# Editing a nanobody against a Micrococcaceae DUF4357 protein

The target is a DUF4357 domain-containing protein from Micrococcaceae.

Target sequence: MNESSPAKGTTYYFRHRSCEMEGRLVGEQMLVAARSSARAAARPGAPETILSRRDRLISDGVAEVLGDRFVLKQDHIFTGPGLAVDLMNGGHVREPLKLWRDADGTSLHDIRTNE

Starting nanobody, numbered sequentially along the chain: QVQLVESGGGLVQPGGSLRLSCAASGSISSINAMGWYRQAPGKQRELVAHITRLGFTNYADSVKGRFTISRDNAKNTVYLQMNSLKPEDTAVYYCNEAEIEWDGDFNFVVIGYRSWGQGTQVTVSS

The predicted pose of the binder on its target:
Amino acid sequence: MNESSPAKGTTYYFRHRSCEMEGRLVGEQMLVAARSSARAAARPGAPETILSRRDRLISDGVAEVLGDRFVLKQDHIFTGPGLAVDLMNGGHVREPLKLWRDADGTSLHDIRTNE
Amino acid sequence: QVQLVESGGGLVQPGGSLRLSCAASGSISSINAMGWYRQAPGKQRELVAHITRLGFTNYADSVKGRFTISRDNAKNTVYLQMNSLKPEDTAVYYCNEAEIEWDGDFNFVVIGYRSWGQGTQVTVSS
Repeated sequence: MNESSPAKGTTYYFRHRSCEMEGRLVGEQMLVAARSSARAAARPGAPETILSRRDRLISDGVAEVLGDRFVLKQDHIFTGPGLAVDLMNGGHVREPLKLWRDADGTSLHDIRTNE
Repeated sequence: QVQLVESGGGLVQPGGSLRLSCAASGSISSINAMGWYRQAPGKQRELVAHITRLGFTNYADSVKGRFTISRDNAKNTVYLQMNSLKPEDTAVYYCNEAEIEWDGDFNFVVIGYRSWGQGTQVTVSS
């Protein structure tokens, strides 16, 4: 069944624990909207690569820490929806494509497996 | 850290409207959720509405369809538009900064309160 594919402009939401993000697919990349945020403290045991990449986003002016929140200051394109979760959540999330959902609750995972 | 000041309260007749404002001393773009609460004499403080960073709103059943919460990040202000006011809406209205955690896409819980304003009185009487 090839009835559906992600439409350009479809908004997906990631709402998990302290993380609230809004994004759109751009090809395989994920454009995450400004004001998306999560707790500033990375999760316990987060890989150093996540920590350093978060620091890079801050040093590049893309993100900032305000109080105890890690906040995007501008729209930002991540290489993919999984990486966006890792960096914004400050740690790995199992099966993150199941948690990126549109307003109807349909996930990115559902779209890929709807055949 | 963020100081909150409510304004816009007053005396209004039943059926009337008021717009409350909650001005913040710093940027509200960092704030996880903002809320309005109210307390009538002799009663406990109760939720009126919340708004999250990205605009998700939640209302108490008693105000749905009559009240609207909104935020203007450029002005560092959260608003409560109150329409079709009734005598039972009489209370001191407080805004606050709340910390939330999502327990589902459309549900969250408040896990803490960080700041409260001093309150603004709303009185609905003929």

All structures and effects on binding here are computed predictions, plausible but unmeasured.

## Step 1: N32D

The CDR1 edit N32D is predicted to diminish binding. N32 rests against the target's R69, and aspartate trades that packing for a salt bridge. Elsewhere, the binder's F106 gains contact with target R15 and R101, but its D105 loses a backbone hydrogen bond to R15, and its R53 comes close to the like-charged R69. These costs may outweigh the new ion pair. The starting design remains the incumbent, the best so far.

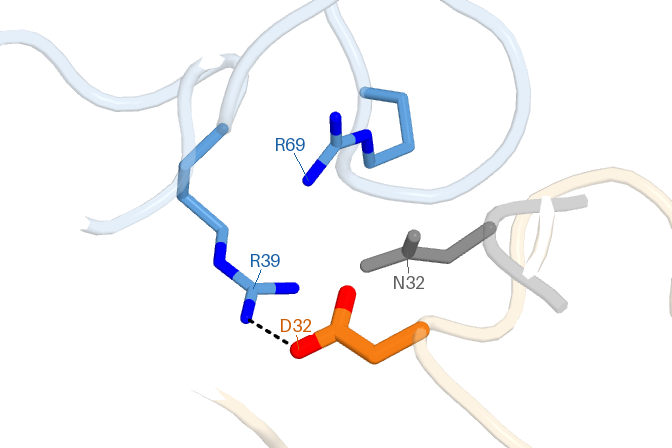
N32D beside target R39 and R69, with the old side chain in gray, the new one in orange and target residues in blue. The close-ups each come from a single predicted structure, whose polar contacts are dashed; the text counts only contacts that most of the models share.

## Step 2: R53I

With R53I in CDR2, the design is predicted to bind more tightly. R53 hydrogen-bonds with the target's R35 and S37 and lies against V71, but it also brings a positive charge close to R35. Isoleucine keeps only a packing contact with R35. Relief of repulsion seems to be worth more than the lost bonds, and the edit is carried forward.

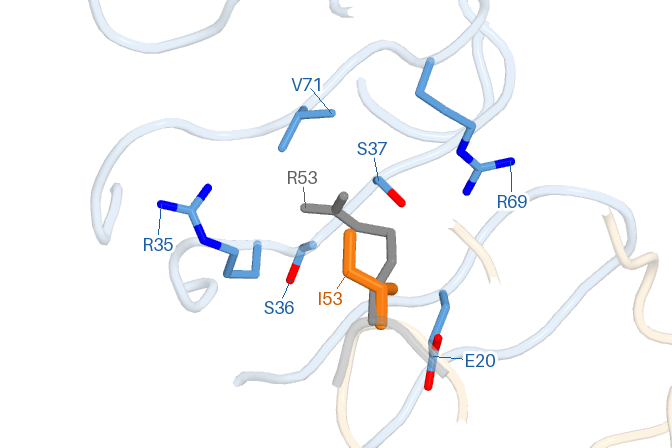
R53I among target residues including R35, S37 and V71.

## Step 3: F56M

F56M, also in CDR2, comes out behind in the prediction. Both side chains touch the target's R15, but with methionine the binder's D105 loses its backbone hydrogen bond to that arginine. A flat ring may support R15 better than a flexible chain does. F56 stays.

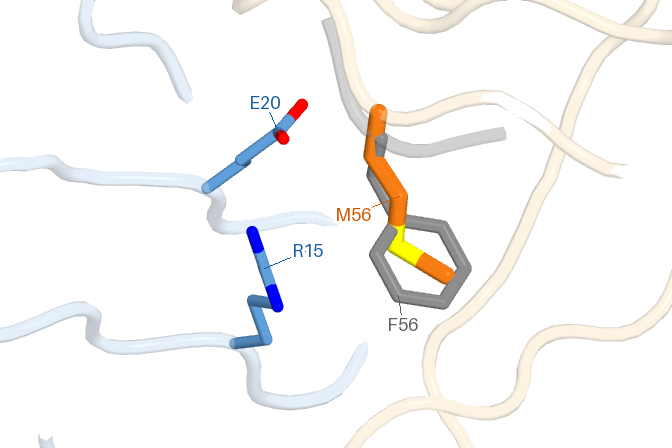
F56M with target R15 and E20.

## Step 4: N32Y and W102S

Together, N32Y in CDR1 and W102S in CDR3 are predicted to be severely damaging, and the variant cannot be placed reliably on the target. In the incumbent, N32 touches target R69, while W102 covers R15, H16 and E20 and forms a backbone-to-backbone hydrogen bond with R17. Serine could hardly fill the space of that ring, though the bulky tyrosine may also be at fault. Neither edit is kept.

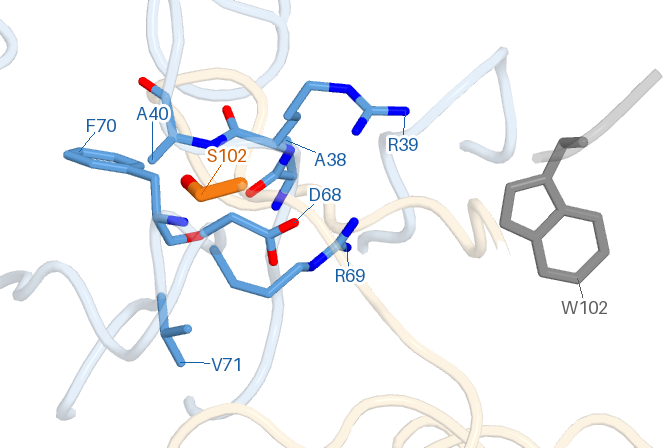
W102S, with the variant laid onto the earlier design's pose, near target residues including R39, D68 and R69.

## Step 5: E101Q and F106Y

The predicted effect of the CDR3 pair E101Q and F106Y is strongly negative, and the binding geometry becomes uncertain. E101 lies against the target's R17 and forms a salt bridge with R39, which neutral glutamine cannot do. F106 only grazes target R15 and A103. The lost charge is a plausible cause, but the added hydroxyl cannot be ruled out. The incumbent stands.

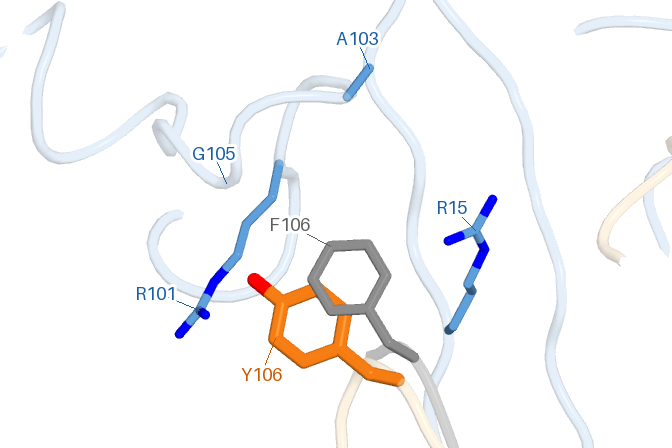
F106Y, with the variant laid onto the earlier design's pose, near target R15, R101, A103 and G105.

## Step 6: L54F and D105W

Combining L54F in CDR2 with D105W in CDR3 is predicted to boost binding. L54 sits against the target's E20, M21, E22, R35 and S36, and phenylalanine keeps those contacts while reaching Y13 and A33. W105 gives up the aspartate's salt bridge with target R101 but still touches that residue, retains the backbone hydrogen bond to R15, and now lies against Y13 and R15. The binder's I53 also gains contact with target E20.

Broad rings can cover both aromatic neighbors and the long stems of charged side chains, which probably explains the gain. Their shares cannot be separated, and both edits join the incumbent.

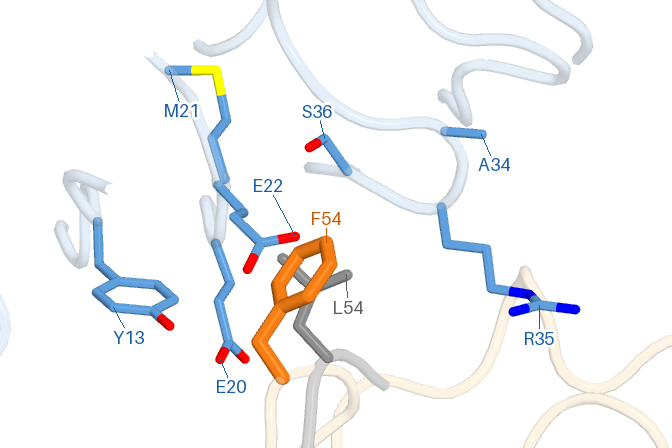
L54F among target residues including Y13, E20, M21, E22 and R35.

## Step 7: S27N and F54Q

The variant carrying S27N in CDR1 and F54Q in CDR2 is predicted to bind far more weakly, with no dependable docking arrangement. S27 merely brushes the target's L66, whereas F54 spans the patch around Y13, M21 and R35. Replacing that ring with a polar amide is the likelier cause, although the edits are not tested apart. Both are dropped.

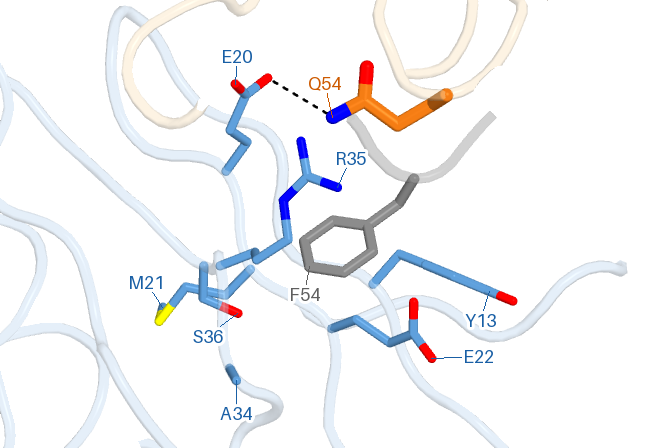
F54Q with target residues including Y13, M21 and R35.

## Step 8: E101D

Shortening a CDR3 side chain with E101D is predicted to be advantageous. Like glutamate, aspartate touches the target's R17 and pairs with R39. Elsewhere, the binder's I28 gains a backbone hydrogen bond to target R35, while framework R71 comes near that same positive charge. The local contacts do not explain the improvement, which may reflect a small shift in how the binder sits. D101 is retained.

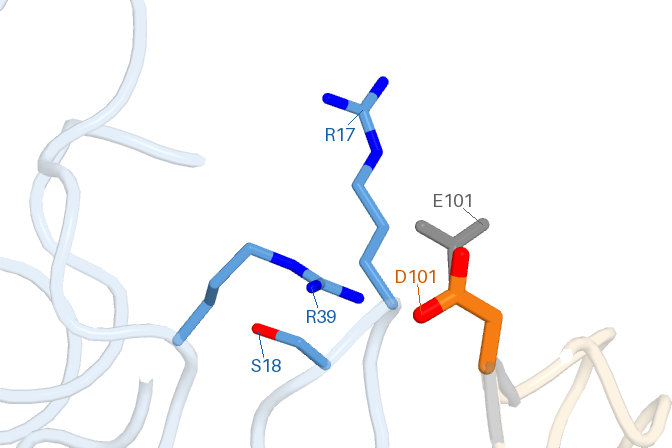
E101D beside target R17, S18 and R39.

## Step 9: R114Y

For R114Y in CDR3, the predicted effect is negative. The arginine's salt bridge with target D68 becomes a hydrogen bond from tyrosine. In CDR1, I28 also loses its bond to target R35, and N32 loses contact with target R69. A neutral donor appears to be a poorer partner for this acid, so R114 stays.

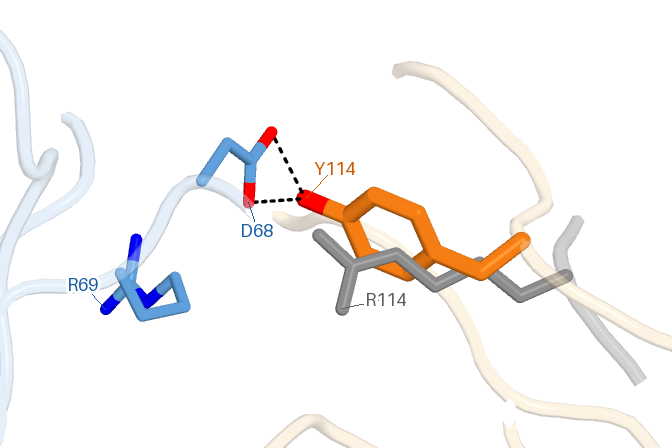
R114Y near target D68 and R69.

## Step 10: E99D

The CDR3 edit E99D is predicted to be tolerated, leaving binding about the same. Either acid sits close to the target's negatively charged D68, so shortening the chain does not remove the mismatch. The incumbent keeps E99.

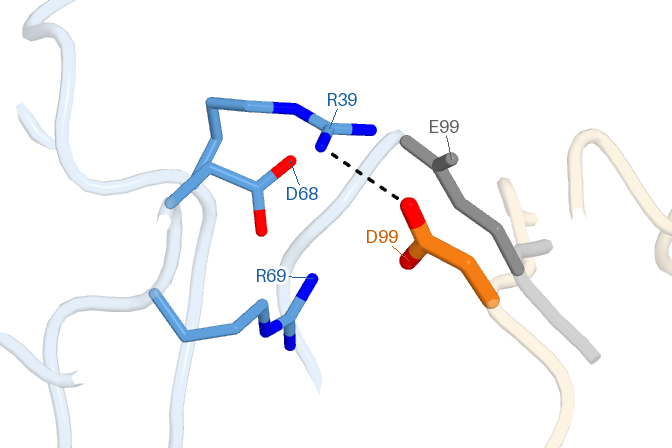
E99D with target R39, D68 and R69.

## Step 11: F54I and G55A

The neighboring CDR2 edits F54I and G55A come out far behind in the prediction, which offers no trustworthy placement for the variant. In the incumbent, F54 covers its broad patch and makes a backbone hydrogen bond to target E20, while G55 has no consistent contact. Isoleucine is hydrophobic but may be the wrong shape, and alanine may restrict a turn that needs glycine's freedom. Either could explain the loss, and neither is adopted.

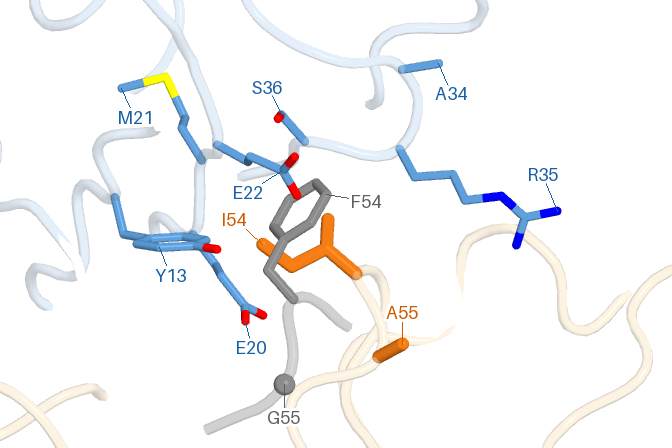
F54I and G55A near target residues including Y13, E20, M21 and R35.

## Step 12: I100Q

With I100Q in CDR3, the nanobody is predicted to bind more weakly. I100 only skims the target's R17 and S18, whereas glutamine hydrogen-bonds to E20. The binder's I31 and F54 also gain backbone bonds to target R35 and R15, respectively. However, its W105 loses the backbone bond to R15, and its N32 parts from target R69. The new bonds seem not to repay this rearrangement, and I100 remains.

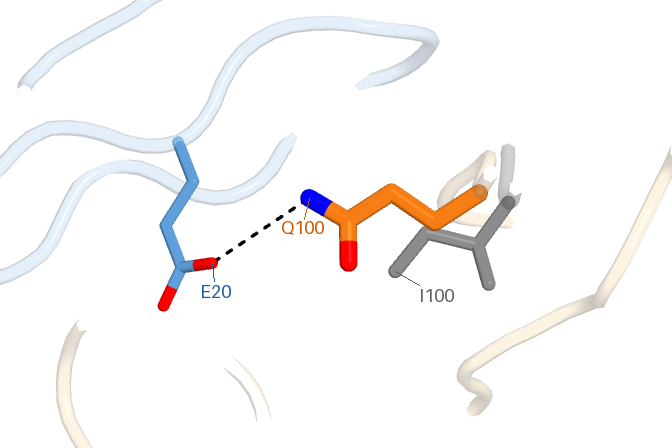
I100Q beside target E20.

## Step 13: N32E and F106R

N32E in CDR1, paired with F106R in CDR3, comes out ahead in the prediction. E32 keeps the asparagine's packing against target R69 and adds a salt bridge, a combination that the shorter aspartate misses in step 1. R106 lightly touches target D104, where F106 has no stable contact. The binder's S30 now reaches target R69, its W105 meets target G105, and its D101 switches salt-bridge partners from R39 to R17.

Glutamate's reach is an appealing explanation, but R106 may contribute, and the background has changed since step 1. Both edits are carried forward.

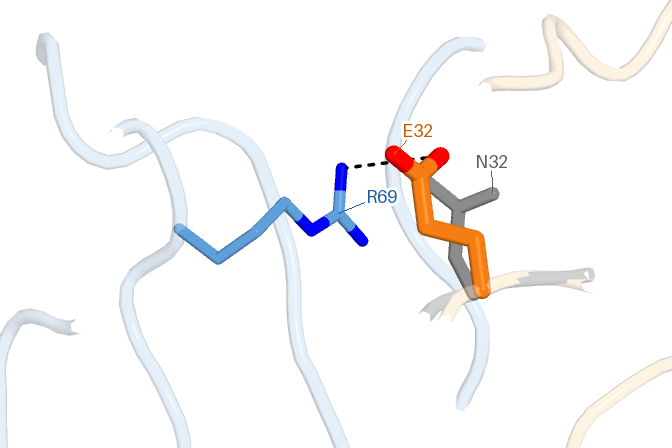
N32E beside target R69.

## Step 14: R114W

Placing tryptophan in CDR3 with R114W is predicted to diminish binding. The salt bridge with target D68 gives way to a glancing contact. As with tyrosine, a ring apparently cannot stand in for the positive charge, and the incumbent is unchanged.

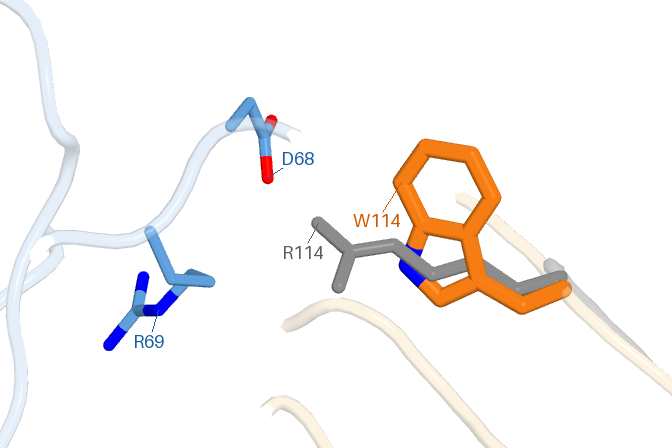
R114W near target D68 and R69.

## Step 15: S29E and F54S

S29E in CDR1 and F54S in CDR2 are together predicted to be highly damaging. E29 settles against the target's L66, which S29 only grazes, along with R35 and V71. S54 replaces the ring's extensive packing with a hydrogen bond to target E20. The binder's E32, I100 and D101 gain polar contacts with target R39, but I28 loses its bond to R35 and S30 leaves L66 and R69. Losing the ring probably lets the binder shift, though E29 may share the blame. Both edits are discarded.

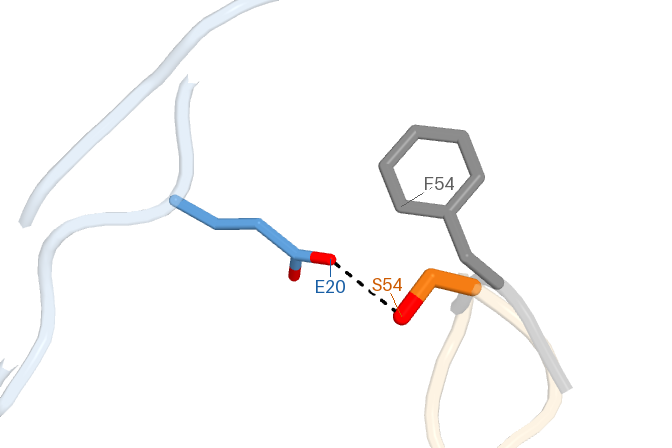
F54S near target E20, with the old binder laid onto the new pose.

## The best design overall

The incumbent from step 13 carries N32E, R53I, L54F, E101D, D105W and F106R. It is predicted to bind far more tightly than the starting nanobody, and its interface is modelled with confidence.

Final sequence: QVQLVESGGGLVQPGGSLRLSCAASGSISSIEAMGWYRQAPGKQRELVAHITIFGFTNYADSVKGRFTISRDNAKNTVYLQMNSLKPEDTAVYYCNEAEIDWDGWRNFVVIGYRSWGQGTQVTVSS

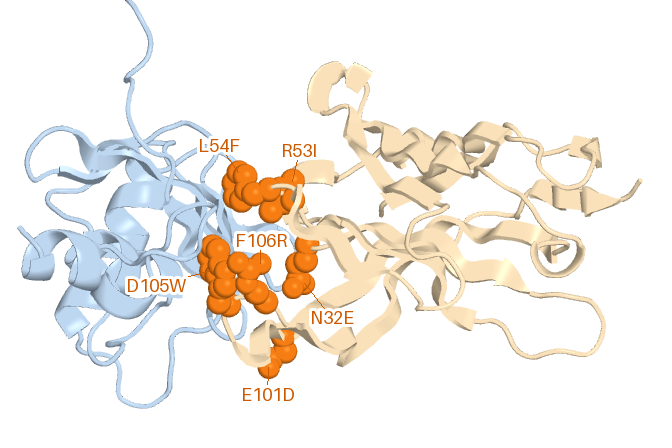
The whole final complex, with the target in pale blue, the binder in pale orange and side chains that differ from the start as orange spheres.

## What this target wants

The predictions favor an aromatic core. The binder's F54 covers the target patch around Y13, M21 and R35, F56 lies against R15, W102 runs along R15 to R17, and W105 touches Y13, R15 and R101. Every variant that replaces F54 or W102 fares far worse, although each includes a second edit.

Around this core, they favor well-placed charges: binder E32 facing target R69, binder D101 near target R17 and R39, and binder R114 opposite target D68. At binder position 53, beside target R35, isoleucine is preferred to arginine.

The predictions argue against giving up the core rings, putting an aromatic residue at binder position 114, or making position 100 a glutamine. They also discourage adding a salt bridge or hydrogen bond at the expense of packing that is already in place.